Designing an antibody Fv against a helix-turn-helix protein

An aspartate stands out at this site, its negative charge set in a loop between a valine and a leucine. It belongs to the target, a helix-turn-helix protein from Aminobacter sp. MSH1. All structures here are computed, and each effect on binding is a judgment drawn from the modelled interface, not a measurement.

Target sequence: MITPEQCRAARALVDLSREELANLSGTAHRTIVDFERAARQPRAATLDALRRALEQAGVIFLADGEQIAGGAGVRMTVGNLPCT

Starting Fv: VH: DVQLQESGPSLVKPSQTLSLTCSVTGDSVSVNRWSWIRKFPGNRLEYMGYVSSAGITFYNPSLKSRISITRDTSKNQYYLDLNSVTTEDTATYYCANSFMSYWGQGTLVTVSA VL: DIVLTQSPATLSVTPGNSVSLSCRASQSLGFNLHWYQQKSHESPRLLIKYARLRMSGIPSRFRGRGRGTRFRLSINSVETEDFGMYFCQQRLTGPPTFGGGTKLEIK

The two are predicted to dock like this:
């Protein structure tokens, strides 16, 4: 499942606005706005549509510690949170 | 908005270095990536490479080690150097932003004896 | 490198008629196919990014479609200002590459 932060970062990597991602994914623009603000969790099918559109634009999503060959990108450090 | 302008000599002799400047206004070369593209006679476009704000470069393998792209953030400019040119390097040279949504006007560089 | 093959090389049309330009990729691009227009003595202008997203200021008569390896640019009711060269471009992998272009000219 992609997170709001991953969605914002992926859009930046491929230069897509929320409206443009809505077009490519077939998702309502407001749904993306609310998702990226963490105001609402979309259904799994919607998150899959967003992820697939971003992958079709050229983004590789990585799981924690996953190594996939690709272009220049960014990722969070593992265990970066100070305390749970 | 963002404007890019190429400058440099229009004639270069074979074996010399072709050197061009791109002046950027409306954006800062200290952010994003900045590209060079050329168009040969006959309408063939070739992506040459980029320099990033951190000075990291990518060069088209077709240019091997002949190409160097650098930047000067204090002047808001970036540069193309192409070494050991031949007549096959005659082309119109363009600078562009990372997504190639803004292009300079282009400058024709002729390589001739 | 990814090879982009554009067809036809030249397309002659009477203003008011509609045309369709093709771009074929040597491997799947997903949506990562972009269209440029270049008129005489001008720099390339980005018309459409990611197969179908029109850039700001581009008239709705320009429509892109396609996914994977086959892409088309349609121009409905061609206007005299539309004549010039059209290039497809990929930025998915390796150096960005361009197609050889389609010249749109008056019939």
């Amino acid at each position: 499942m992609i997170t709001p932060e991953q969605c914002r970062a992926a859009r930046a990597l491929v230069d897509l606005s929320r409206e443009e991602l809505a077009n490519l994914s077939g998702t309502a623009h407001r749904t993306i706005v609310d998702f990226e603000r963490a105001a609402r969790q979309p259904r799994a099918a919607t998150l899959d549509a967003l992820r697939r559109a971003l992958e079709q634009a050229g983004v590789i999503f990585l799981a924690d510690g996953e190594q996939i060959a690709g272009g220049a990108g960014v990722r969070m450090t593992v265990g970066n949170l100070p305390c749970t | 908005d963002v404007q890019l302008q190429e400058s440099g000599p229009s004639l270069v002799k074979p074996s010399q270095t072709l050197s061009l400047t791109c002046s950027v206004t409306g954006d800062s070369v200290s952010v994003n990536r900045w590209s060079w593209i050329r168009k040969f006679p006959g309408n063939r476009l070739e992506y040459m490479g980029y320099v990033s704000s951190a000075g990291i470069t990518f060069y088209n393998p077709s240019l091997k080690s002949r190409i160097s792209i650098t930047r000067d953030t204090s002047k808001n400019q970036y540069y193309l150097d192409l070494n050991s040119v031949t007549t096959e390097d005659t082309a119109t040279y363009y600078c562009a932003n990372s997504f190639m949504s803004y292009w300079g006007q282009g400058t024709l560089v002729t390589v001739s004896a | 490198d990814i090879v982009l093959t554009q067809s036809p090389a030249t397309l002659s049309v009477t203003p008011g008629n509609s045309v369709s330009l093709s771009c074929r990729a040597s491997q799947s691009l997903g949506f990562n196919l972009h269209w440029y227009q270049q008129k005489s003595h001008e720099s390339p202008r980005l018309l459409i990014k990611y197969a179908r997203l029109r850039m700001s200021g581009i008239p709705s008569r320009f429509r892109g479609r396609g996914r994977g390896t086959r892409f088309r640019l349609s121009i409905n009711s061609v206007e005299t200002e539309d004549f010039g060269m059209y290039f497809c471009q990929q930025r998915l992998t390796g150096p960005p590459t361009f197609g050889g272009g389609t010249k749109l000219e008056i019939k």

Numbering runs sequentially along each chain, and binder residues are marked VH or VL. At the start, framework residue VL K49 forms salt bridges with that aspartate, target D15, and with target E20, and hydrogen bonds to the D15 backbone. VH F99 rests against target V14 and D15. In CDR-L2, VL Y50, R52 and L53 cover a patch that includes target L16 and L24, while VL F31 and N32 in CDR-L1 reach target Q56 and A57.

What happens when VL G30L adds a side chain to CDR-L1? Predicted binding is reduced. The glycine only grazes target Q56, whereas leucine packs against it, and neighbouring VL F31 gains contact with target A53 and A57. These added contacts do not explain the loss, and the glycine stays.

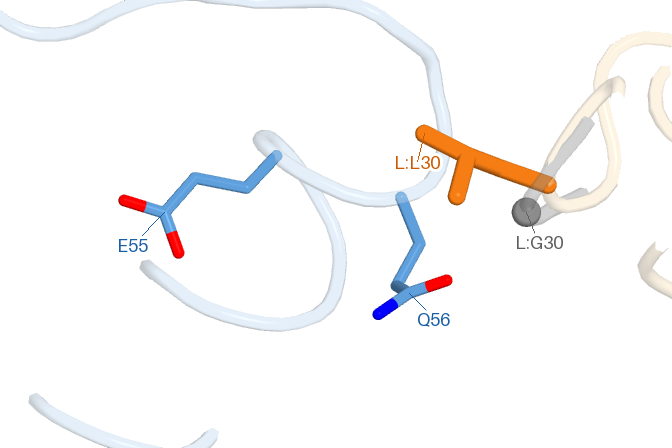
VL G30L beside target E55 and Q56, with the old residue in gray, the new one in orange and the target in blue. Dashes in these pictures mark polar contacts in a single prediction; the text goes by what most predictions agree on, which may be fewer bonds.

How does VH F99Y fare together with VL G30K/Y50V/R52K? The predicted effect is strongly negative. Beforehand, VL Y50 and R52 hydrogen bond to target V14 and N23, respectively, but this candidate cannot be placed reliably on the target. Valine lacks tyrosine's ring and hydroxyl, and lysine offers fewer hydrogen bonding options than arginine, though no single substitution can be blamed.

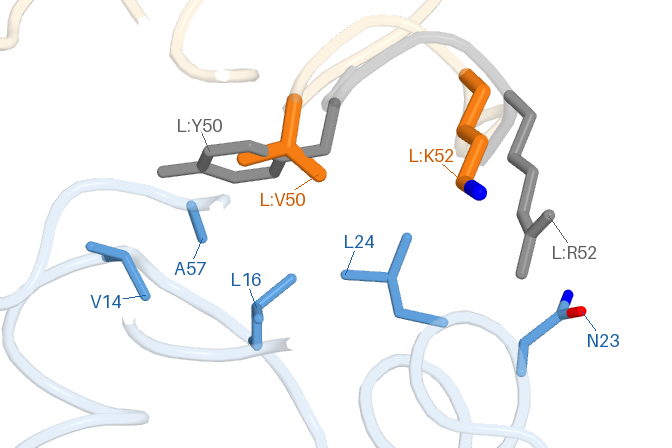
VL Y50V/R52K with target V14, L16, N23, L24 and A57.

What does VL L53M do in CDR-L2? It is expected to reduce affinity sharply. The leucine nestles against E20, N23 and L24 on a target helix, while methionine yields no dependable bound structure. Both are hydrophobic, so leucine's compact, branched shape may be what matters.

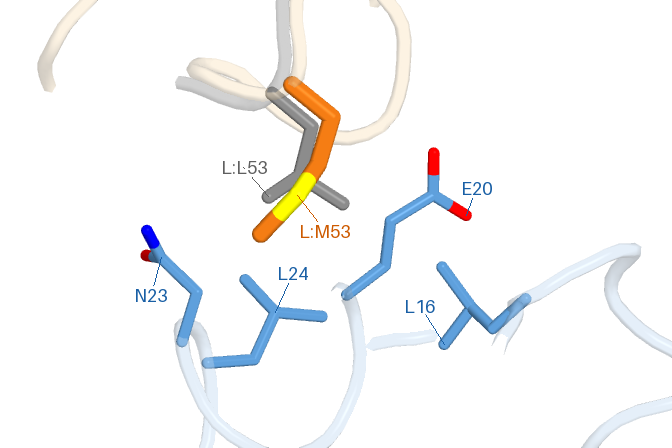
VL L53M among target L16, E20, N23 and L24.

What follows from combining VH F99Y with VL K49T/Y50R/L53K? Predicted binding is greatly reduced, and the binding geometry becomes uncertain. Threonine cannot reproduce the lysine's salt bridges to target D15 and E20. The other two VL substitutions also put charges where there was packing against target L16 and L24, which may add to the cost.

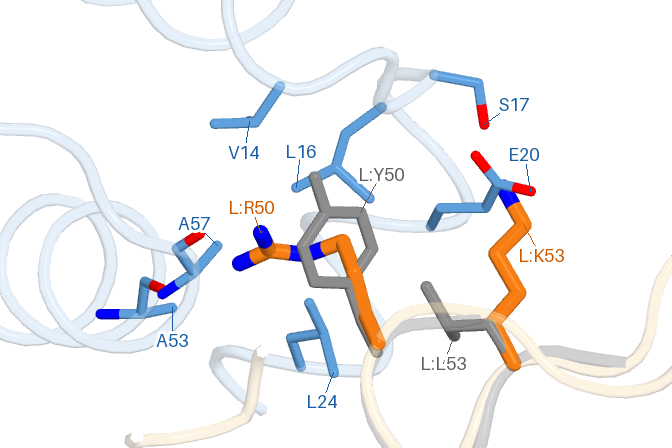
VL Y50R/L53K laid onto the earlier design's pose, near target V14, L16, E20, L24 and A57.

And VL L53K alone? This has a large negative predicted effect, with no trustworthy model of the complex. Lysine might seem a natural partner for target E20, but the leucine also lies against target N23 and L24. As with methionine, a long flexible chain probably fits that surface poorly.

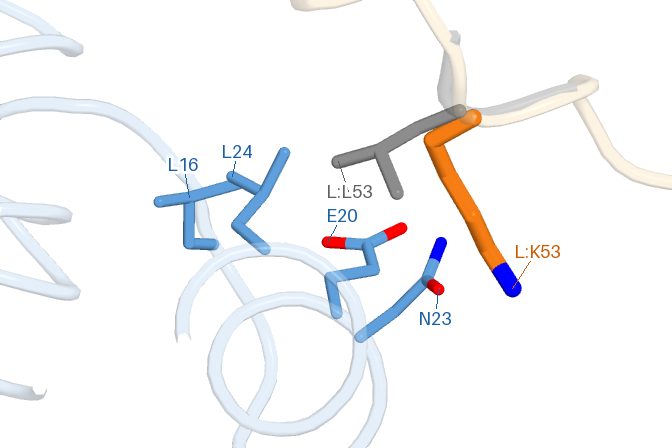
VL L53K facing target L16, E20, N23 and L24.

How does a larger ring in CDR-H3, VH F99W, affect the design? Predicted binding is essentially unchanged. Tryptophan covers target V14 and D15 just as phenylalanine does, finding no new partner. The starting Fv remains the best design so far.

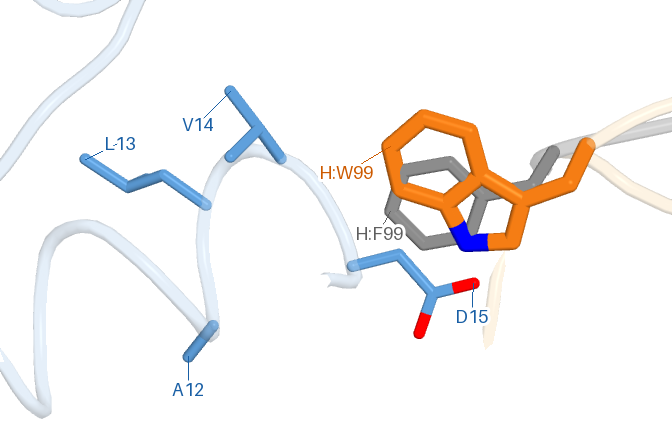
VH F99W beside target A12, L13, V14 and D15.

What comes of VH I56G in CDR-H2? The substitution is expected to enhance affinity, and it is carried forward. Neither residue makes lasting contact with the target, so the contacts offer no explanation. An indirect effect on loop shape is possible.

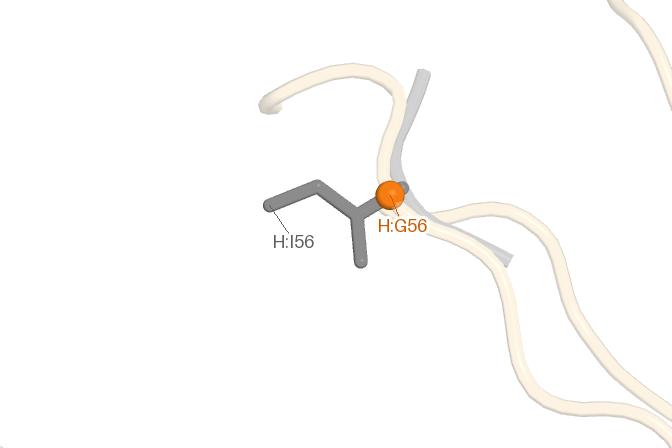
VH I56G, with no target residue near enough to be drawn.

What about VH S98R in CDR-H3? Predicted binding is improved, and the arginine joins VH G56 in the best design so far. Serine has no consistent partner on the target, but arginine hydrogen bonds to the backbone of target L13. Its length probably lets it reach a carbonyl that serine cannot.

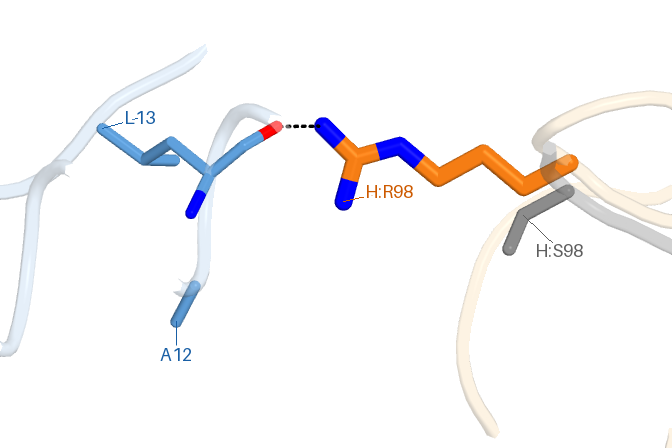
VH S98R with target A12 and L13.

How does the design respond to VH R33I plus VL K49Y/R52Y/L92I? The predicted effect is heavily negative, and no reliable placement emerges. VH R33 and VL L92 originally just brush target A72 and G58, respectively. Removing the charge of VL K49 beside target D15 and E20 seems a likelier cause, although a ring at VL position 52, near target N23, could contribute.

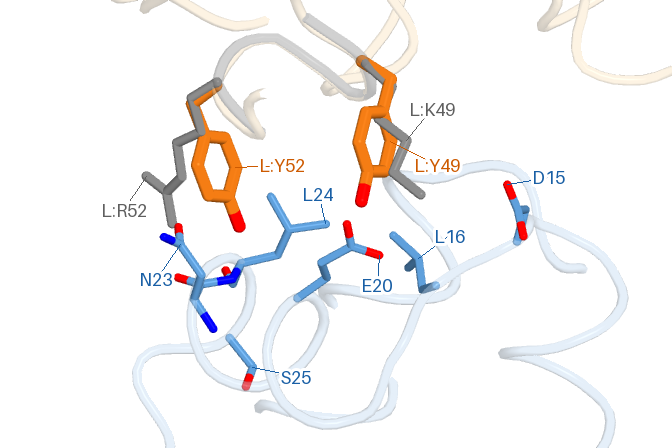
VL K49Y/R52Y overlaid on the earlier design's pose, with target D15, E20, N23 and L24.

What results from VH R33S/F99Y with VL L29F/G30W? Predicted binding stays about level, so the candidate is set aside. VH Y99 adds hydrogen bonds to the backbone of target A12 and L13. VL W30 packs against target Q56, VL N32 bonds to that residue's backbone, and VL F31 gains target A53 and A57. However, VL F31 loses its backbone bond with target Q56, VL Y50 stops packing against target V14, and the faint contacts at VH 33 and VL 29 disappear. Gains and losses may cancel.

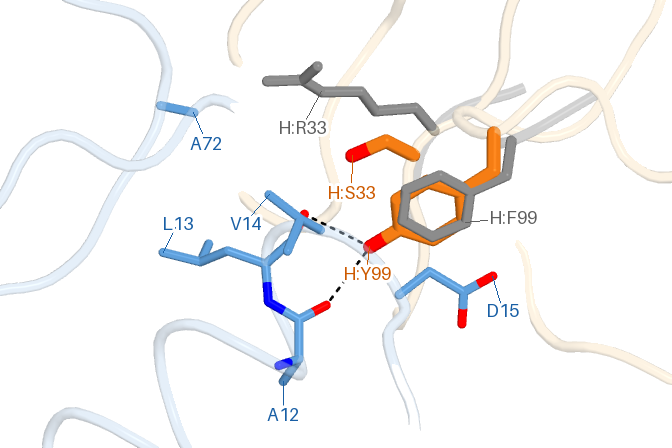
VH R33S/F99Y with target A12, L13, V14, D15 and A72.

What is the effect of VL K49E? It is expected to reduce affinity severely. Lysine pairs with target D15 and E20, whereas the glutamate candidate has no credible bound arrangement. An acid facing these acids probably turns attraction into repulsion, which fits the poor predictions for candidates that remove this positive charge.

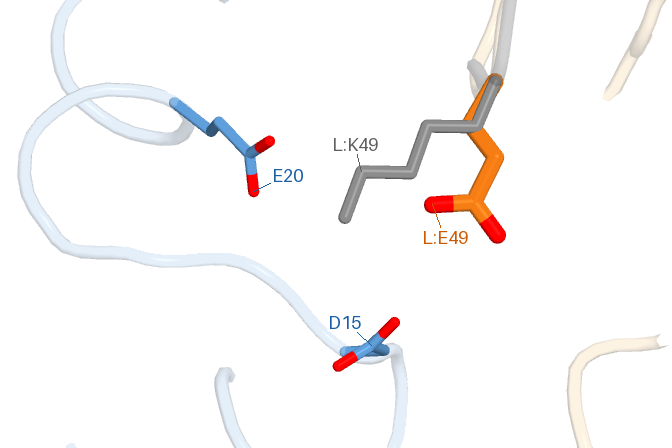
VL K49E placed on the earlier design's pose, beside target D15 and E20.

Where does VH V31G with VL F31W/N32G/R52I lead? The predicted effect is positive, and all four substitutions enter the best design so far. VL W31 retains the packing against target L24 and Q56 and the backbone bond to Q56. VL I52 still touches target L24 but gives up the hydrogen bonds to N23. VL G32 loses the bond to target A57 and only skims Q56, while VH 31 has no stable contact before or after. A more hydrophobic cover for target L24 may outweigh the lost bonds, but the credit cannot be divided.

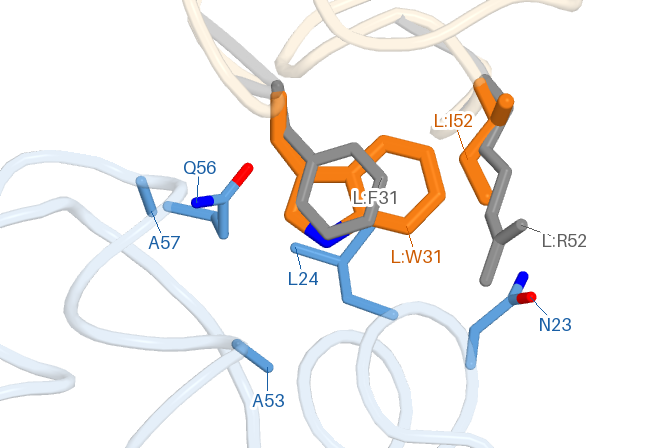
VL F31W/R52I with target N23, L24, A53, Q56 and A57.

What does moving a side-chain branch with VL L29I do? The predicted effect is neutral, and leucine is retained. Both isomers make only glancing contact with target Q56. VL L92 picks up packing against target A57, without evident benefit.

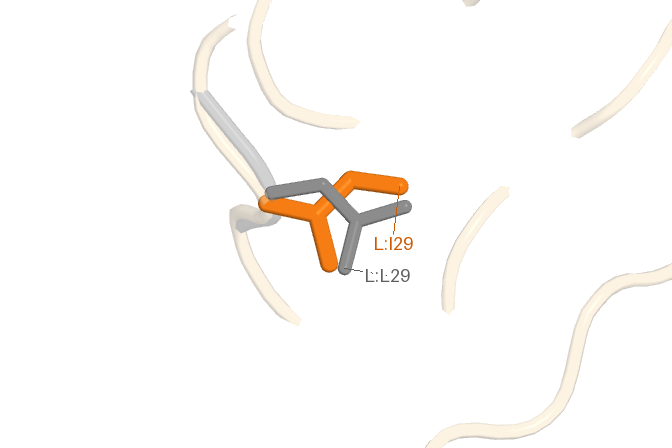
VL L29I, with no target residue within drawing range.

How does VL Y50Q play out? Predicted binding is reduced. Tyrosine lies across target V14, L16 and A57 and hydrogen bonds to the V14 backbone. Glutamine keeps only the A57 packing and bonds to that backbone instead. The replacement bond apparently cannot make up for a ring spanning the hydrophobic patch.

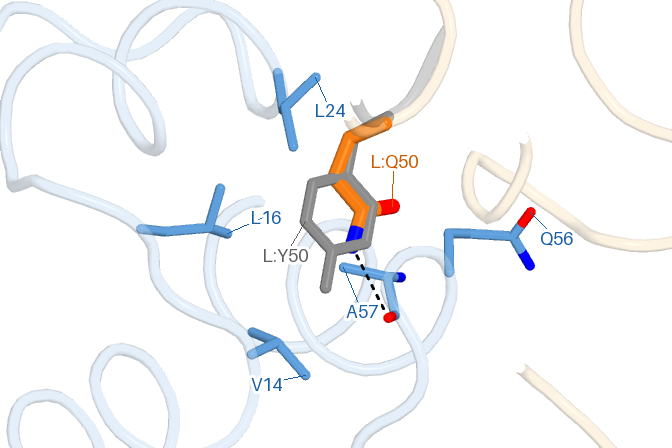
VL Y50Q among target V14, L16, L24, Q56 and A57.

What happens with VL L29Q/W31V/K49H/Y50W? Together they are expected to reduce affinity greatly. VL Q29 remains peripheral, and VL W50 preserves the tyrosine's contacts. VL V31 holds on to target Q56 but trades L24 for A57, and VL H49 keeps just a hydrogen bond to target E20, losing D15 and the salt bridges. Lost charge pairing and thinner cover of target L24 are plausible causes, though neither is isolated here.

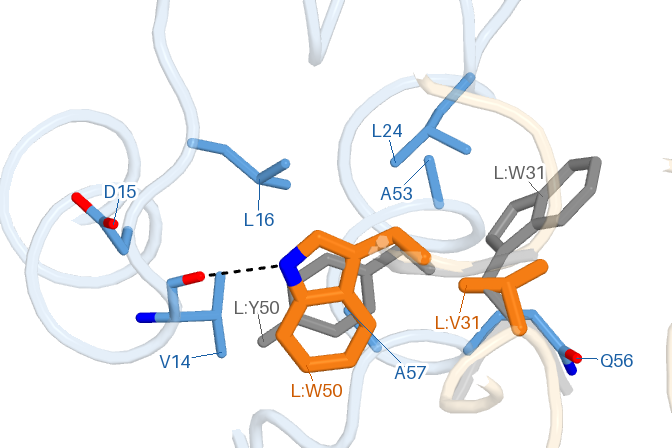
VL W31V/Y50W with target V14, D15, L16, L24, Q56 and A57.

The best design overall carries VH V31G/I56G/S98R and VL F31W/N32G/R52I. Its predicted binding is greatly improved over the start, and its interface is modelled with confidence.

Final Fv: VH: DVQLQESGPSLVKPSQTLSLTCSVTGDSVSGNRWSWIRKFPGNRLEYMGYVSSAGGTFYNPSLKSRISITRDTSKNQYYLDLNSVTTEDTATYYCANRFMSYWGQGTLVTVSA VL: DIVLTQSPATLSVTPGNSVSLSCRASQSLGWGLHWYQQKSHESPRLLIKYAILRMSGIPSRFRGRGRGTRFRLSINSVETEDFGMYFCQQRLTGPPTFGGGTKLEIK

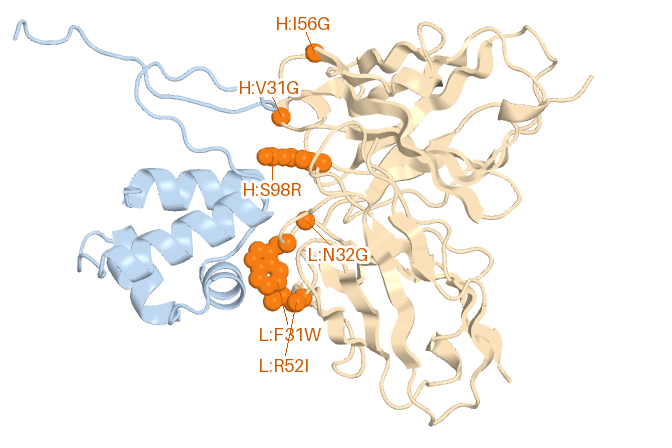
The whole final complex, with the target in pale blue, the binder in pale orange and side chains that differ from the start as orange spheres.

Against this target, the predictions favor lysine at VL 49 to pair with target D15 and E20, tyrosine at VL 50 to span target V14, L16 and A57, and leucine at VL 53 against the helix bearing target E20, N23 and L24. In CDR-H3, they favor arginine at VH 98 to reach the target L13 backbone and accept either phenylalanine or tryptophan at VH 99. Hydrophobic VL W31 and I52 around target L24 are favored as part of a group with glycines at VH 31 and VL 32, while glycine at VH 56 helps for reasons the contacts do not show. The predictions argue against giving up the positive charge at VL 49 or the ring at VL 50, against methionine or lysine at VL 53, and against leucine at VL 30.